Side-chain substitutions in a minibinder against a Mycobacteriales HIRAN domain-containing protein

The target is a HIRAN domain-containing protein from Mycobacteriales.

Target sequence, possibly a single domain of the protein: MAHSGLLFRTNAIQTPATVARLIVTRRDPDSTYWAIGFLDKLVDGTFEFAYLQTAVKHPSFVPLIGFSDVRRRYRRAQMFSAFAERVIGAKRADRPQYLASLNLAEDADSWEILTASGGYREGDTIELIALPEIDQADGRTEARFLPHGIRYCTDEASRAISALARDAVLGLQREPDNPVNPAAIRITHRDLHLGYVPDPLIDYVSAVISGGQTRLSVVQANPPETNPHLRLLLRLDGVLRGPSPFDGPQWRTEA

Starting minibinder sequence: MPKTITLEYDGTTFKVKRSKFKKSKKGYKTLYTAKEKKGDKTTTFTYLEDKNGKVIDKYAKTQ

The two are predicted to dock like this:
Amino acid sequence: MAHSGLLFRTNAIQTPATVARLIVTRRDPDSTYWAIGFLDKLVDGTFEFAYLQTAVKHPSFVPLIGFSDVRRRYRRAQMFSAFAERVIGAKRADRPQYLASLNLAEDADSWEILTASGGYREGDTIELIALPEIDQADGRTEARFLPHGIRYCTDEASRAISALARDAVLGLQREPDNPVNPAAIRITHRDLHLGYVPDPLIDYVSAVISGGQTRLSVVQANPPETNPHLRLLLRLDGVLRGPSPFDGPQWRTEA
Amino acid sequence: MPKTITLEYDGTTFKVKRSKFKKSKKGYKTLYTAKEKKGDKTTTFTYLEDKNGKVIDKYAKTQ
């Protein structure tokens, strides 16, 4: 009997730890956002991208340019061009003001800029949302996000945003009677509505509210001439008392 | 807390002063990054700490 040959095993591949993860989301024409995949920064400075299993099956799914193989875990030493092009150029004259509007130091790197800005680009349907940090030892958690729907707030609410100090505390209010999404969570200041928790974070924020130690605070509030998407950057602190919603099957990657 | 962190690459051991690292908070973790040039080569050092200062992972590479 002919032996099929010698099987050589490669050395064990050590994947560097993940430093941070961004949820890559897409906006449908009806303004709903759904998660496509994860963009990861690893401790060795490399980047990975992978699609979610649920994204590939989504009725509106179209692969991102440069990521046509939906079953591949992409890895690069440099940030992928599809995301890098969303970062303000190093030589732009308005860079210091832009970074200040994101509460970033002048030496912020591309990942920090991408994270704080959500990768915002005029006329684009892609937004990146930082995956909440969860301390596995005690369930403490922190999220940073840009509220959705600020464009539709009242003039009084818009003036209130401009007056918000760093670290000002804001409210979260479930809207079970919301005709579009009964799971929606509105952001409030006194009686004013300052937009919504982004759709991909709703289950997480709901779980944090149920944990009973929720604090929503302002990282950066910007003047009304700022693009509405970038008017307000928030931080949520709290405790998860059960499993993270991000451990659910809808967050499993293809690769 | 030791004043240096020990990293290894390709059989070489590096003891790098922690003061040479630039830190960046990542929620409950802190990423530390430094570079060291020797001749025409650059060695990049990174390490990641949890909220208690325990080193979770570290990496070095000479290019």

However reasonable they look, the structures and binding effects described here are all computed, not measured.

The first step puts D57F into strand 6 of the binder, and predicted affinity falls relative to the starting design. The substitution trades a carboxylate for an aromatic ring, but neither version can be placed on the target with confidence, so there are no reliable contacts to explain the difference. D57 stays.

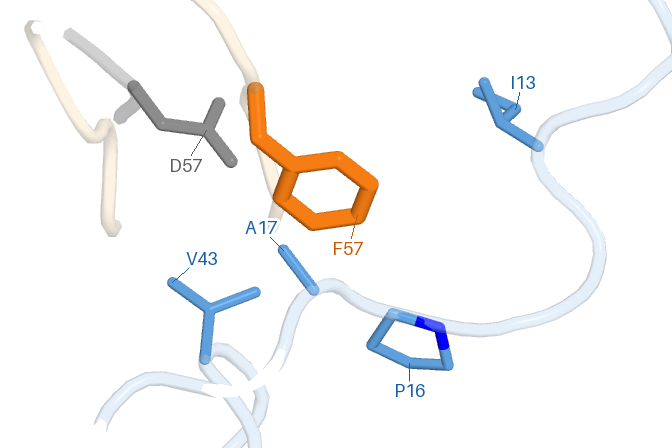
Binder substitution D57F with target I13, P16, A17 and V43, showing the old side chain in gray, the new one in orange and the target's residues in blue. In every panel, a dashed line is a polar contact in that particular model; the text goes by what most predictions agree on, which may be fewer bonds.

K29V, in strand 4, is disfavored by the calculation. Valine generally suits a strand, though it gives up the reach and charge of lysine. The binder still has no well-defined position on the target, so we cannot say which of these properties matters, and K29 is kept.

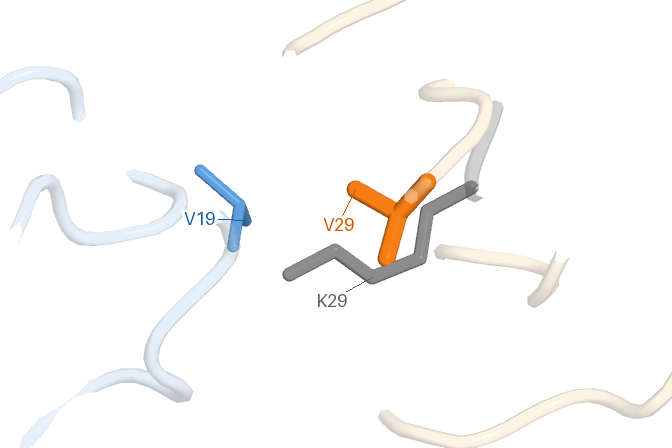
Binder substitution K29V beside target V19, with the old binder laid onto the new pose.

Further along the same strand, L31Y makes a poorer predicted binder than the start. Tyrosine is larger and more polar than leucine, but the docking is again too uncertain for a structural explanation. The starting sequence remains the best design so far.

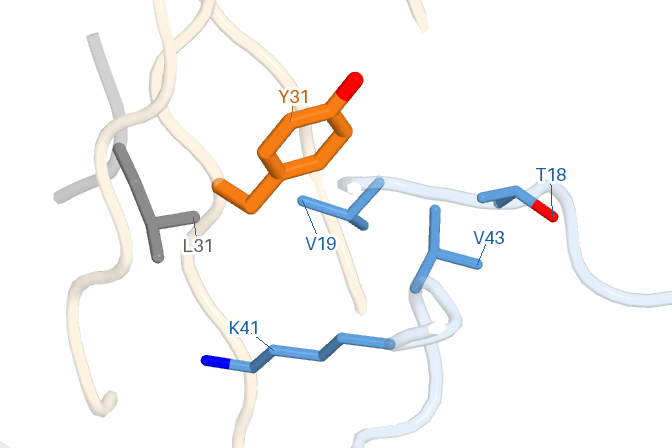
Binder substitution L31Y with target T18, V19, K41 and V43.

With S24K, in strand 3, predicted affinity rises. The binder now takes up a defined position, in which its K24 forms salt bridges with target D109 and E112 and lies against the E112 side chain. Serine is short and neutral, whereas lysine carries a positive charge on a long, flexible arm, which probably lets it anchor the strand to this acidic patch. The substitution is carried forward.

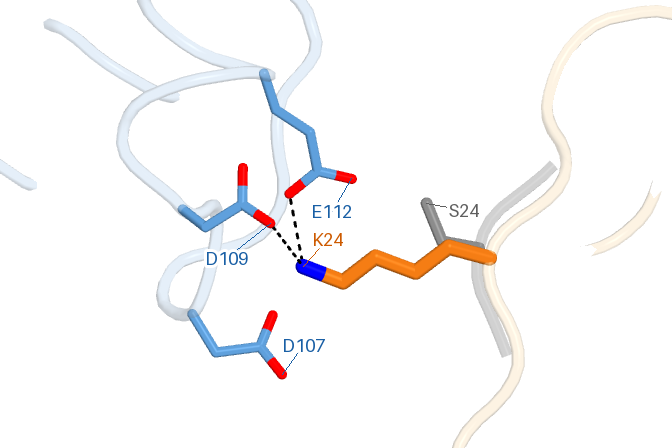
Binder substitution S24K with target D107, D109 and E112.

On that background, the loop substitution K51L is predicted to destabilize the complex. Binder K51 rests against target D135 and pairs its charge with both D135 and D138. Leucine cannot make those salt bridges, and with it the binder loses its reliable placement. This suggests that the loop supplies another electrostatic anchor, so K51 stays.

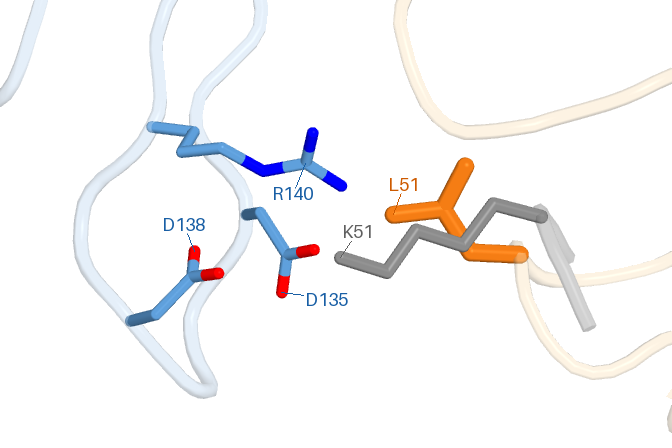
Binder substitution K51L with target D135, D138 and R140.

The next step makes Y28S in the S24K design, and predicted affinity falls sharply. From the loop between strands 3 and 4, binder Y28 lies across target E133, I134, D135, R140, T141 and E142, and hydrogen-bonds to the backbone of T141. Serine is much too small to cover that surface, and no dependable docking remains. In this background the binder appears to rely heavily on the ring, and Y28 is retained.

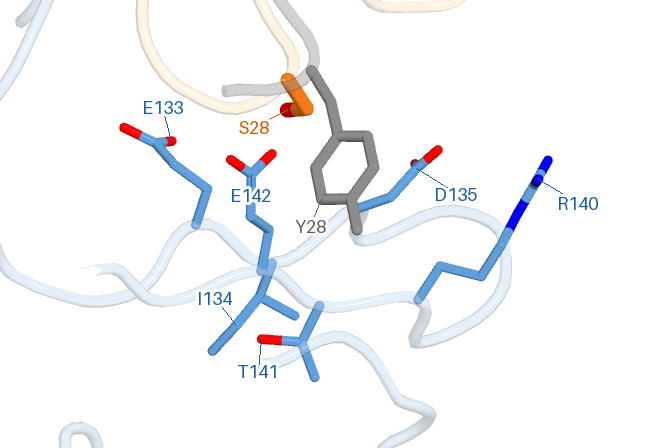
Binder substitution Y28S, laid onto the earlier design's pose, with target E133, I134, D135, R140, T141 and E142.

K26Y, in strand 3, gives a much better predicted binder. The lysine touches only target V19, while the tyrosine sits against V19 and A20 and hydrogen-bonds to target K41. A ring with a polar tip seems well matched to a small hydrophobic patch bordered by a lysine, and removing a positive charge near K41 may also help.

The binder shifts as well. Its I5 and L7 come against target L6, and its T6 makes a backbone-to-backbone hydrogen bond with that residue. In exchange, binder Y28 stops packing against target E142, binder T46 loses its hydrogen bond to the backbone of target V43, and binder D57 loses a salt bridge with target R9. Some of the gain may therefore come from the new placement. The best design so far now carries S24K and K26Y.

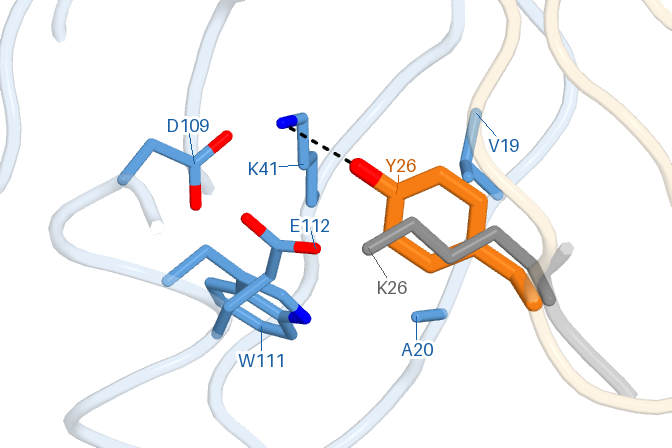
Binder substitution K26Y with target V19, A20, K41, D109, W111 and E112.

At the same position, Y26L is strongly disfavored by the calculation. Leucine is hydrophobic, but it has neither the flat ring that meets target V19 and A20 nor a hydroxyl to offer target K41, and the binder's placement becomes uncertain. Since lysine and leucine both fare much worse than tyrosine, the site probably needs the aromatic shape, the hydroxyl or both. Y26 stays.

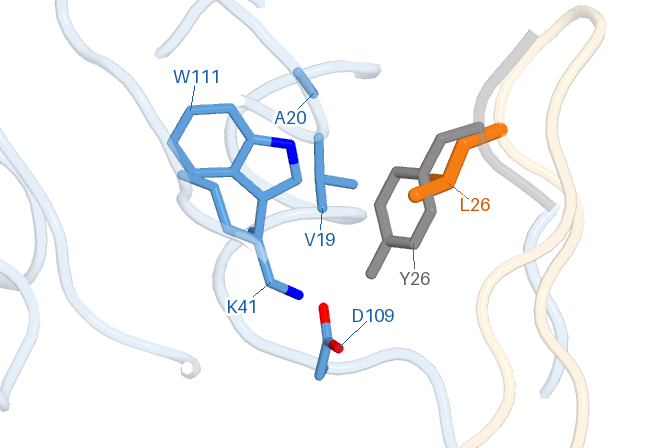
Binder substitution Y26L with target V19, A20, K41, D109 and W111.

Moving to strand 5, L48M lowers predicted affinity. Methionine contacts target V19 and V43 just as leucine does, although binder Y26 loses touch with target A20. The contacts at position 48 do not themselves explain the result; a more flexible side chain may cost more to fix in place. Leucine is kept.

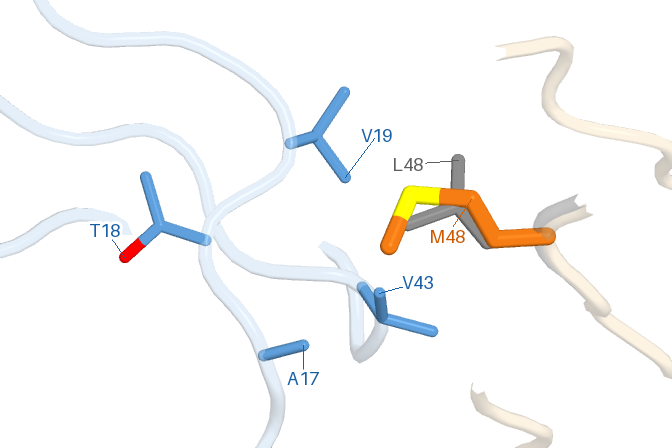
Binder substitution L48M with target A17, T18, V19 and V43.

Back in strand 3, K24V yields a poorer predicted binder. Valine still leans on target E112, but the salt bridges to D109 and E112 are gone. Elsewhere, binder T46 gains contact with target V43 as binder L48 loses it, and binder K29 comes away from target V19. Packing alone apparently cannot replace the charge at position 24, so the lysine stays.

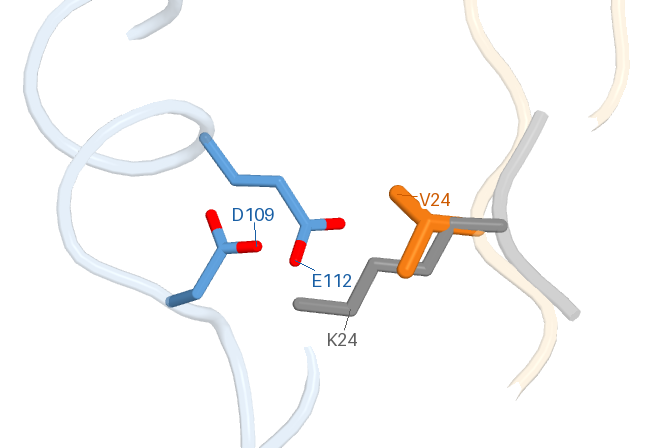
Binder substitution K24V with target D109 and E112.

L48F is predicted to destabilize the complex considerably. Where leucine spans target V19 and V43, phenylalanine meets only V19. Binder K29 also loses its contact with target V19 and its salt bridge to target E133, and binder D57 leaves target V43. New contacts from binder V55 to target L6 and from binder Y59 to target P16 do not make up for this. Taken with the methionine result, it looks as though the space suits leucine's compact, branched shape, and L48 is retained.

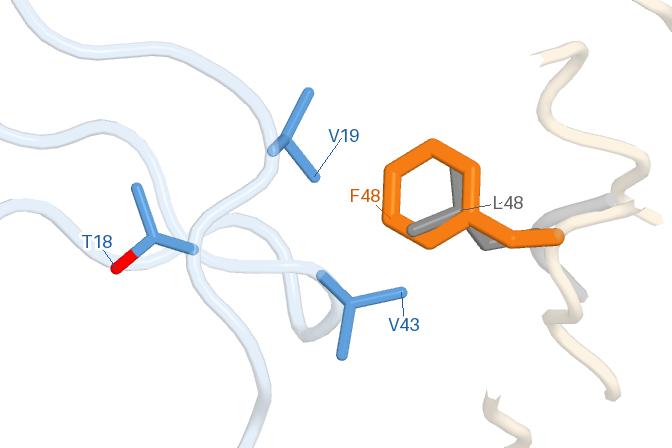
Binder substitution L48F with target T18, V19 and V43.

With L31F, in strand 4, predicted affinity is essentially unchanged. Leucine only grazes target V19, whereas phenylalanine settles against both V19 and V43. Binder T46 regains its hydrogen bond to the backbone of target V43, while binder K29 loses contact with target V19. The gains and losses may simply cancel, and fuller packing at one position need not improve the whole interface. The best design so far keeps L31.

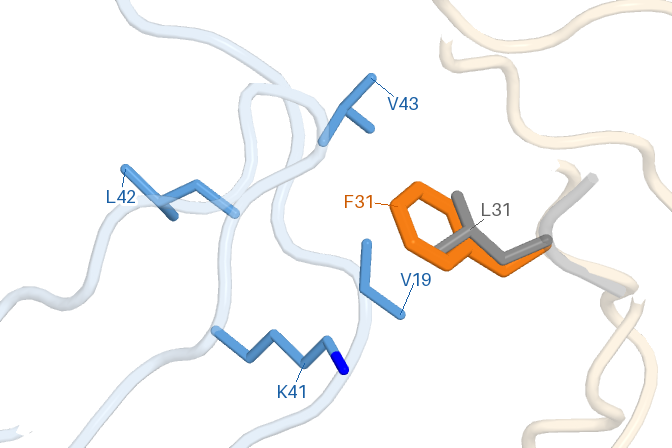
Binder substitution L31F with target V19, K41, L42 and V43.

Y28S, now made in the design carrying S24K and K26Y, is favored by the calculation. The tyrosine covers target E133, I134, D135, R140 and T141 and hydrogen-bonds to the backbones of T141 and E142. Serine exchanges all this for hydrogen bonding to target E133, through backbone as well as side chain. The binder moves again: its Y26 now lies against target D109 and hydrogen-bonds to it, its K29 hydrogen-bonds to the backbone of target T18, and its I5, T6 and L7 let go of target L6.

This same substitution is strongly disfavored when position 26 is lysine, and K26Y is the only difference between the two backgrounds. A reasonable reading is that once Y26 holds the binder in place, the ring at position 28 is dispensable, and a smaller residue lets the sheet settle differently. Y28S joins the best design so far.

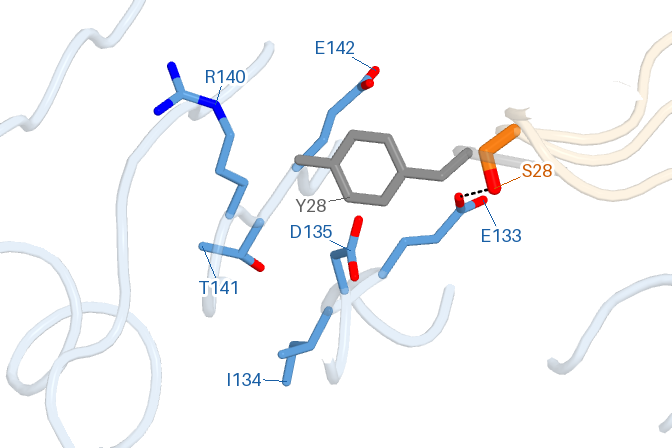
Binder substitution Y28S with target E133, I134, D135, R140, T141 and E142.

In that design, K24Y makes predicted affinity fall steeply. The lysine's salt bridges to target D109 and E112 disappear along with its packing against E112, and the tyrosine merely brushes D109. Valine and tyrosine, though tried in different backgrounds, both point to a need for positive charge here. K24 stays.

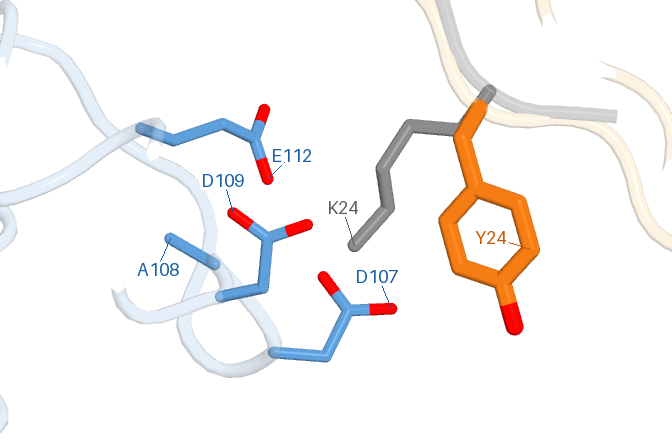
Binder substitution K24Y with target D107, A108, D109 and E112.

V55K, in the loop before strand 6, gives a poorer predicted binder. Neither valine nor lysine keeps a consistent contact with the target, so local contacts do not account for the outcome. The binder does shift, which may reflect an indirect effect through the loop. V55 is kept.

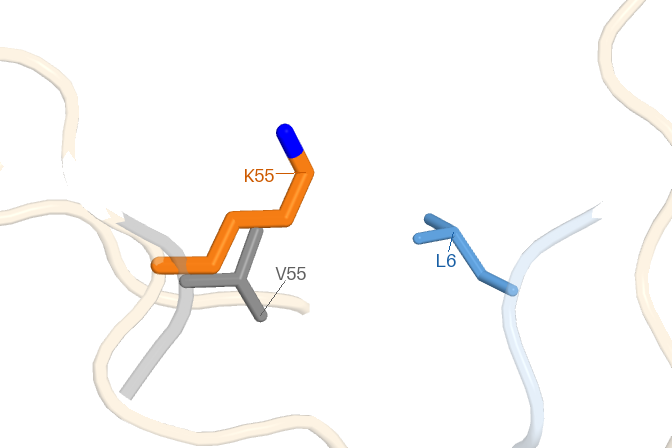
Binder substitution V55K with target L6.

The best design overall carries S24K, K26Y and Y28S. It is a much better predicted binder than the start, and its interface is modelled with confidence.

Its sequence is: MPKTITLEYDGTTFKVKRSKFKKKKYGSKTLYTAKEKKGDKTTTFTYLEDKNGKVIDKYAKTQ

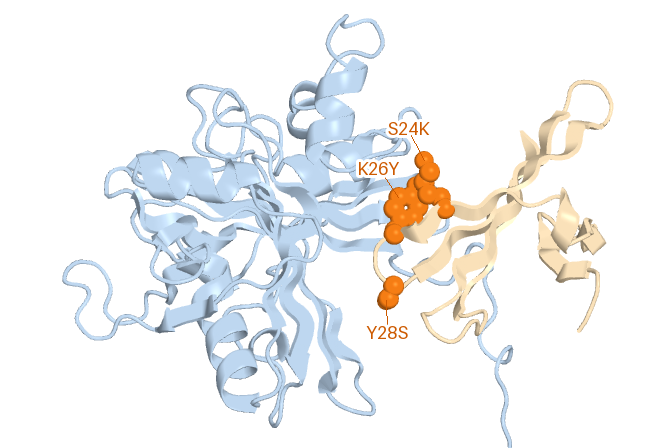
The whole final complex, with the target in pale blue, the binder in pale orange and the side chains that differ from the start as orange spheres.

Against this target, the predictions favor a binder that covers the hydrophobic patch at target V19 and V43 and brings lysines to the acidic sites nearby. Binder position 24 does best with a long, positive side chain for target D109 and E112, and position 51 with a lysine for target D135. Position 26 does best with tyrosine, which in the final model lies against target V19, K41, D109 and W111 and hydrogen-bonds to D109. With that tyrosine present, a small polar serine is favored at position 28, facing target E133.

Leucine is preferred at binder position 48, against target V19, and either leucine or phenylalanine serves at position 31. Around these, binder K29, T46 and D57 hydrogen-bond to the target backbone at T18, V43 and A17 respectively, and binder Y59 rests on target D44, although no step isolates these contacts. The calculations argue against neutral replacements for K24 or K51, leucine or lysine at 26, methionine or phenylalanine at 48, lysine at 55, and removing the ring at 28 unless tyrosine already occupies 26.